# Designing a nanobody against a Lentisphaera protein

The target is a putative transcriptional activator from Lentisphaera, possibly a single domain of it.

Target sequence: MFEGDWYCLYTKPRQENLTAQSALDAGFPTFNPKIEVRKVRRGKATYVHAALFPSYVFIQANEGNLDKARYLRGVNRIIGFGRDGESLKIPAVILETLSTFLEDNVYKHDMHELKDGDKVQVLDGPLKGVEAIFKKGLKDGERAVVLFELFSNYQEAKVNIEDLIKSDD

Starting nanobody, numbered sequentially along the chain: EVQLVESGGGLVQPGGSLRLSCAASGRTSDLAALGWFRQAPGQEREFVALILVIIGITDYSDSAKGRFTISRDNAKNTVYLQMNSLKPEDTGVYFCAAELEDDDTELYWGQGTQVTVSS

Predicted complex (target, then binder):
Amino acid sequence: MFEGDWYCLYTKPRQENLTAQSALDAGFPTFNPKIEVRKVRRGKATYVHAALFPSYVFIQANEGNLDKARYLRGVNRIIGFGRDGESLKIPAVILETLSTFLEDNVYKHDMHELKDGDKVQVLDGPLKGVEAIFKKGLKDGERAVVLFELFSNYQEAKVNIEDLIKSDD
Amino acid sequence: EVQLVESGGGLVQPGGSLRLSCAASGRTSDLAALGWFRQAPGQEREFVALILVIIGITDYSDSAKGRFTISRDNAKNTVYLQMNSLKPEDTGVYFCAAELEDDDTELYWGQGTQVTVSS
């Protein structure tokens, strides 16, 4: 249900929730998807929600109200890529497609759906932002072996499964 | 504060392919978007493609859709433009551009790389 024109707000660090709420309070339909992060503390799993796209909040707007979004709390700018008089319009089909992977606006990562050879992206830790190839889960159920490219060679690394997301082909 | 260096331009026959590369250096932790513009002689610089750094959403001009693919290597801060089914009207200087996440709305530009499509 992403009718009309949609735009991307780039927010100040860790102000996605503040920005999304400010946009809602100002009357902008808003999309701020989350990812469920599994944390293990003292042998007990807990779940928290983090921004699926750090520093990004999507809003519906038109020419009459888009410029006002620039002044919302938490907004650095509206993404426009230097095209005079135009902000980047986000294709509704992209947002609709993203929403199909969510339950109540939350992406839930399930390691059991990862298979040897799947392309993944590392979301946290020392390899954050690195694309890798999933090889296998470890017996502790919390970590996995991935392969990543370094200097034209693949290296193995052990990473937390909760830090992996399957990449789109 | 951001330096952009393009490569991969050249002469190609109609229907051929080229892959442009743009390496970003300097203040790269603040990149919001990377992309390509092109300029034919006597024409204004026109948008070709962009990719958002964090979310990976891409956008293309009408002339690029279906023929060009933008991609990025996050580990190397390098963006690529794979250009297929090239036509003479694709001839021009291709510029890499970067948009930073701060309040500065100006794009950073590379030096450009020449693409010539002729039989």

All structures and binding effects here are computed predictions, not experimental findings.

## CDR2, CDR3 and the target's F81

Relative to the reference (the best design so far, initially the starting nanobody), L50->K together with L100->A is predicted to make the interaction much weaker. The binder's L50, in CDR2, lies against the target's F81 and L88, while L100, in CDR3, hydrogen-bonds to the target's R77 through its backbone. The variant has no reliable modelled pose. Placing a charge against hydrophobic side chains is a plausible cause, but the two edits cannot be separated.

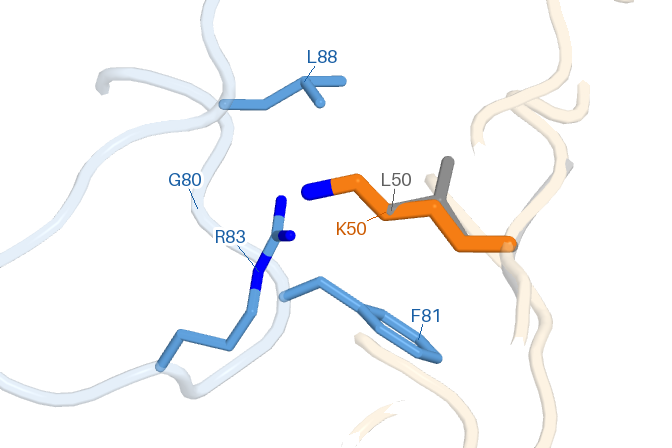
L50->K, laid onto the reference pose near the target's G80, F81, R83 and L88, with the old side chain gray, the new one orange and target residues blue. Each close-up shows one of several predicted models, with close polar atoms joined by dashes; the description keeps to bonds found in a majority of the models.

With E99->D, the binder is expected to bind the target far less avidly. In the reference, E99 of CDR3 rests against the target's R77 and F81 and forms a salt bridge with R77. Aspartate keeps the charge but is one methylene shorter, and the model can no longer place the binder with confidence. This suggests that reach matters here as well as charge.

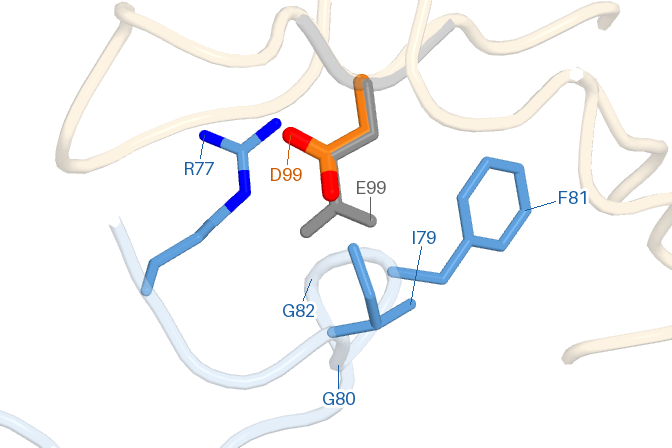
E99->D, laid onto the reference pose beside the target's R77 and F81.

With the edit A97->Y, predicted affinity falls sharply. The binder's A97, at the base of CDR3, touches the target's F81, as do the binder's A33, F37, F47, L50 and L107. No dependable pose emerges with tyrosine. Aromatic rings often pair well, but this pocket probably has no room for another.

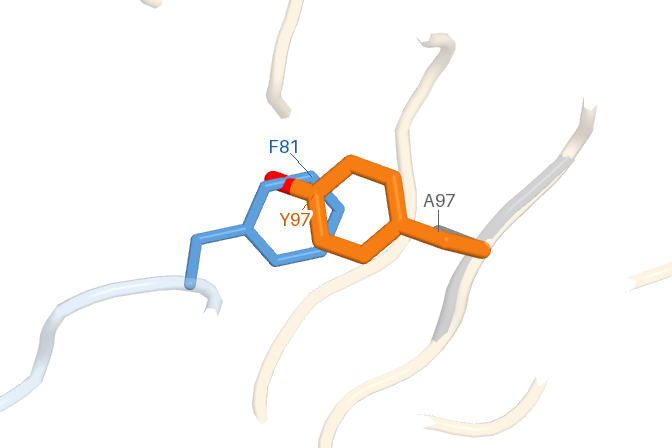
A97->Y, laid onto the reference pose next to the target's F81.

The binder next receives A97->L, and the predicted outcome is a steep decline in binding. Leucine is smaller than tyrosine and has no hydroxyl, yet alanine's contact with the target's F81 again gives way to an uncertain pose. Both replacements are larger than alanine, so crowding is the simplest inference.

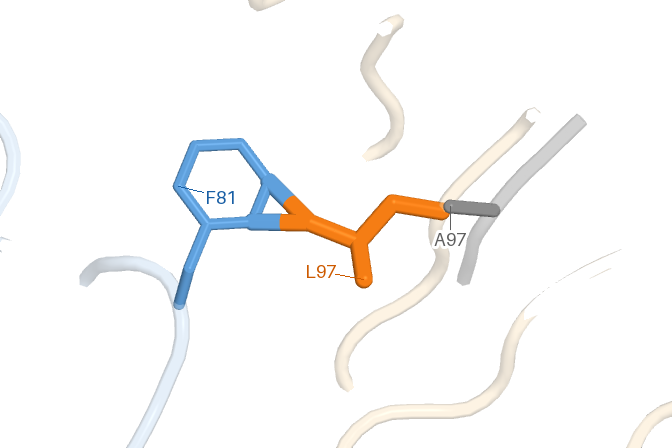
A97->L beside the target's F81.

The variant with I55->G and E99->Q, set against the reference, is predicted to be a much weaker binder. The binder's I55, in CDR2, sits against an aromatic patch formed by the target's F53, Y56 and F58. Glycine removes that side chain, while glutamine at 99 keeps glutamate's length but lacks the charge that pairs with the target's R77. The model settles on no clear arrangement, and either loss could be responsible.

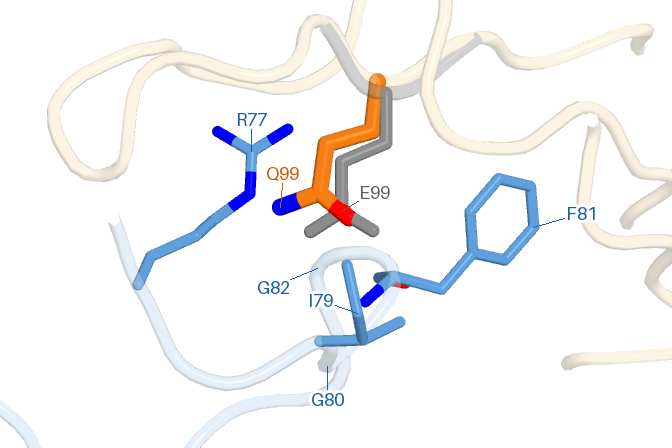
E99->Q, laid onto the reference pose near the target's R77 and F81.

## The patch around the target's I90, and the strand carrying R77

Compared with the reference, I57->V plus L100->V makes the modelled interaction much stronger. In CDR2, I57 touches the target's I90 and I94, whereas the shorter valine meets L88, I90 and P91, still a hydrophobic setting. In CDR3, V100 keeps the backbone hydrogen bond to the target's R77. Nearby, the binder's E101 gains packing and a hydrogen bond with the target's Y56, while D102 loses its backbone bond to R77.

The smaller side chains may let both loops settle more comfortably, though neither edit can be credited alone. Both are carried forward, and this variant becomes the reference.

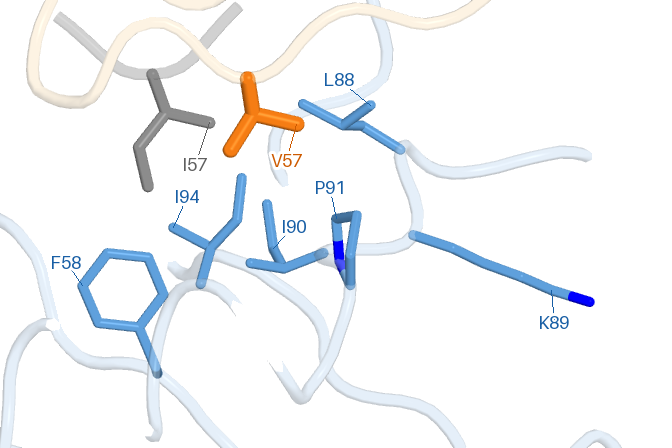
I57->V among the target's L88, I90, P91 and I94.

Given E99->M, the binder is expected to bind far less avidly. In the new reference, E99 has its salt bridge to the target's R77, packs against R77 and F81, and also hydrogen-bonds to the backbone of F81. Methionine offers length and a nonpolar surface but cannot replace the carboxylate, and the pose becomes unreliable. Packing alone appears insufficient here.

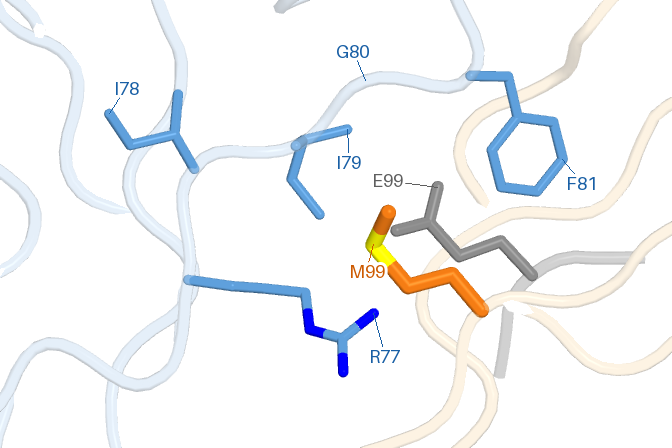
E99->M near the target's R77, I79 and F81.

## CDR1 and the neighbouring loops

If A32->T and G35->N are made together, computed affinity drops a long way. Both binder positions belong to CDR1: A32 only grazes the target's Y56, R77 and I79, and G35 just brushes F81. The variant cannot be positioned convincingly. Light contact need not mean spare room, and either larger, more polar side chain might crowd the interface or disturb the nanobody itself.

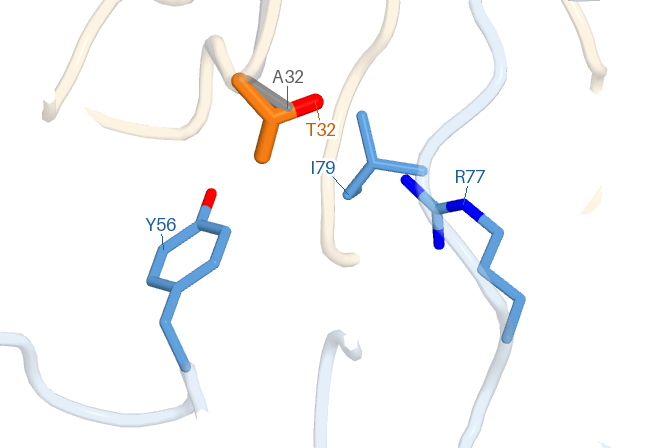
A32->T, laid onto the reference pose near the target's Y56, R77 and I79.

Two edits, I54->A and E99->N, are applied, and the computed result is a large decline in binding. Alanine trims the CDR2 side chain that leans on the target's Y56. Asparagine is both shorter than glutamate and neutral, so it cannot form the salt bridge to the target's R77. No trustworthy pose results. This fits the other edits at 99, although I54->A may contribute.

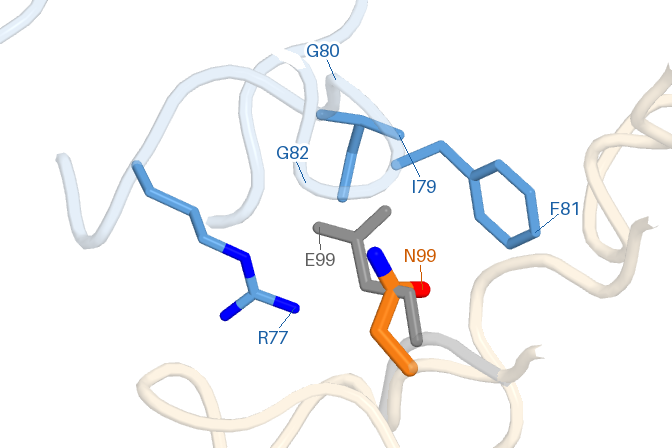
E99->N, laid onto the reference pose beside the target's R77 and F81.

The L31->K and E99->D variant, set against the reference, is a far weaker binder in the prediction. The pose shifts, and position 31 in CDR1 trades a glancing contact with the target's Y56 for one with Y10. D99 keeps the salt bridge to the target's R77 and still touches F81, but loses the packing against R77 and the hydrogen bond to the F81 backbone. The binder's E101 also stops packing against the target's Y56. The lysine's share is unknown, but a salt bridge alone does not seem to reproduce what glutamate offers.

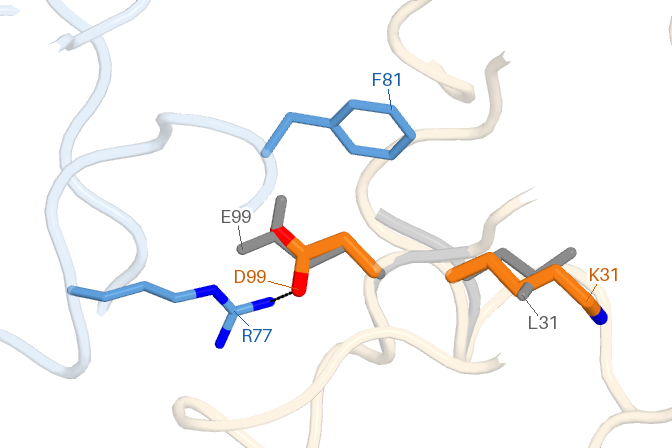
E99->D and L31->K, with the old binder laid onto the new pose and the target's R77 and F81 drawn.

Relative to the reference, A32->M with L52->P is predicted to weaken the interaction greatly. Methionine reaches the target's Y10 and R77, where alanine made only faint contacts. Proline, in CDR2, keeps leucine's contact with the target's L88 and adds I79. However, the pose moves: the binder's I55 leaves the target's F53, and E101 gives up its packing and hydrogen bond with Y56 for a bond to Y10. Methionine's bulk or proline's constrained backbone may be responsible. New contacts at the edited positions can come at a cost elsewhere.

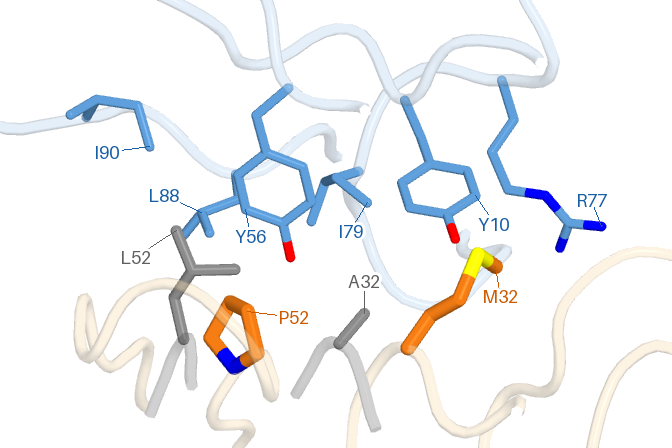
A32->M and L52->P with the target's Y10, Y56, R77, I79 and L88.

With L50->N, the binder is predicted to bind less avidly. Asparagine stays against the target's F81 and hydrogen-bonds to its backbone, but loses leucine's contact with L88. As the pose shifts, the binder's E99 moves its hydrogen bond from the backbone of the target's F81 to that of G80. The binder's F47 replaces L107 against the target's G82, and A32 gains contact with I79. The new polar bond apparently does not repay the lost hydrophobic packing, which is also consistent with the earlier lysine variant.

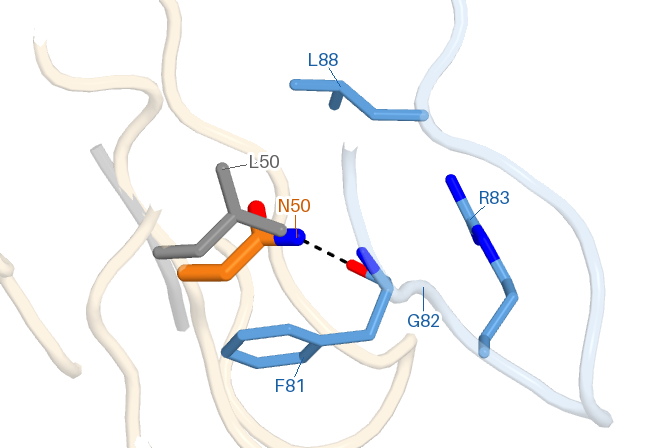
L50->N near the target's F81, G82, R83 and L88.

## The loops around the target's Y10 and Y56

In the event of E101->P and D104->A, both in CDR3, affinity is expected to increase. E101 lies against the target's Y10 and Y56, hydrogen-bonds to Y56, and bonds to R77 through its backbone. Proline gives up these bonds and packs against Y10 and R77. Position 104 has no persistent target contact before or after. Elsewhere, the binder's A32 settles against the target's Y56 and I79, and L50 reaches G80, while V100 loses its backbone bond to R77 and L107 leaves G82.

Proline may stiffen the loop in a useful shape, and removing acidic side chains may reduce repulsion within this very acidic CDR3. Neither idea is tested separately. Both edits pass into the new reference.

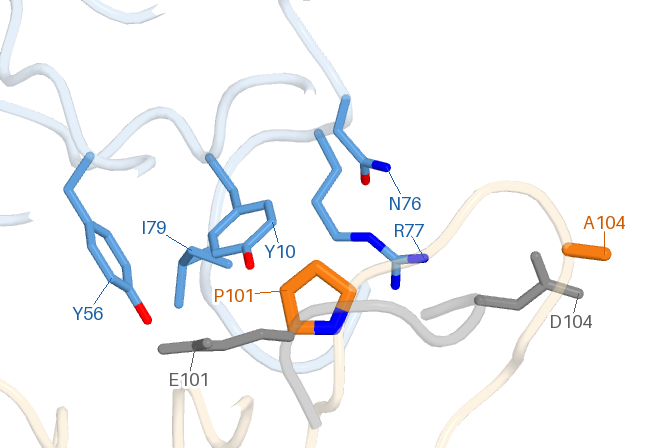
E101->P and D104->A with the target's Y10, Y56, N76, R77 and I79.

The binder is given A33->Y and I55->T, and the expected outcome is a severe decline in binding. A33, in CDR1, lines the pocket for the target's F81, where tyrosine could crowd it. I55 lies against the target's F53 and F58, where threonine would offer less nonpolar surface and introduce a hydroxyl. The model finds no secure pose, leaving the contribution of each edit unresolved.

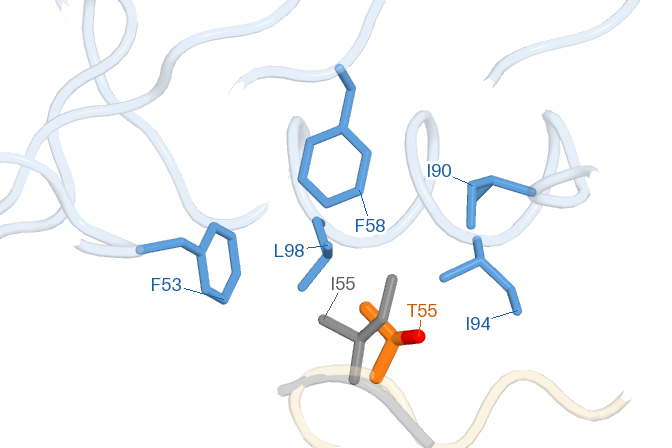
I55->T, laid onto the reference pose near the target's F53, F58, I90, I94 and L98.

The L31->I variant, set against the reference, is predicted to be a stronger binder. Leucine at this CDR1 position only skims the target's Y56, and isoleucine makes no lasting target contact. Elsewhere, the binder's V57 loses contact with the target's L88. The contacts do not explain the gain, though an effect on the shape of CDR1 is possible. The edit is kept.

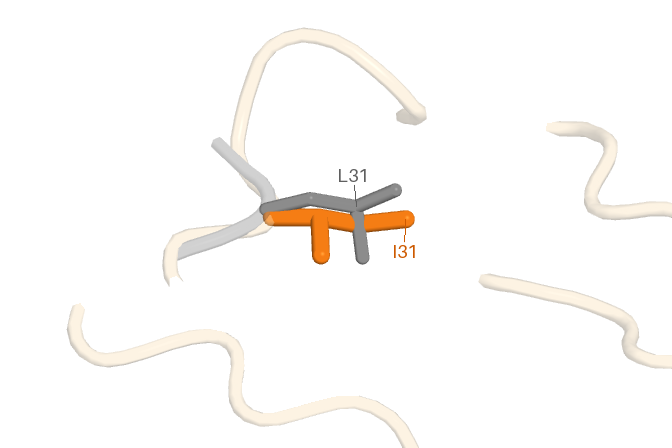
L31->I, with the old binder laid onto the new pose and no target residue close enough to be drawn.

## The complex as a whole

The best design overall carries L31->I, I57->V, L100->V, E101->P and D104->A. Its predicted binding is far better than that of the starting nanobody, and its interface is modelled with confidence.

Final sequence: EVQLVESGGGLVQPGGSLRLSCAASGRTSDIAALGWFRQAPGQEREFVALILVIIGVTDYSDSAKGRFTISRDNAKNTVYLQMNSLKPEDTGVYFCAAEVPDDATELYWGQGTQVTVSS

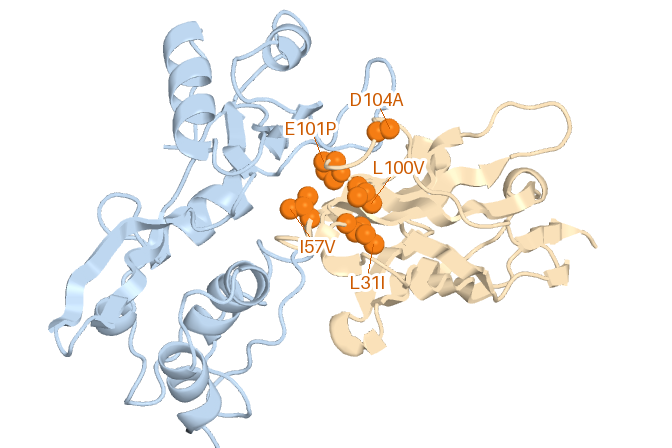
The whole final complex, with the target pale blue, the binder pale orange and the side chains that differ from the start as orange spheres.

The predictions favor a close-fitting hydrophobic pocket for the target's F81, built from the binder's A33, F37, F47, L50, A97 and L107. They favor a small side chain at 97 and a nonpolar one at 50, which also covers the target's L88. At 99 they favor glutamate, whose length and charge appear to suit both the target's R77 and the backbone of G80 and F81.

Around this core, the favored CDR2 is hydrophobic. L52 meets the target's C8 and L88, I54 and I55 cover F53, Y56 and F58, and V57 meets I90, P91 and I94. The binder's D59 adds a salt bridge to the target's R83. In the final CDR3, P101 rests on the target's Y10, R77 and I79 and bonds through its backbone to N76 and R77. The binder's D102 hydrogen-bonds to the target's Y10, and the backbone of A104 to R77. Isoleucine is preferred to leucine at the binder's position 31, despite making no steady contact.

The predictions argue against bulk at 97, a polar side chain at 50, and shortening or neutralizing E99. On weaker evidence, since these edits came only in pairs, they also discourage enlarging A32, A33 or G35, placing lysine at 31 or proline at 52, and trimming I54 or I55.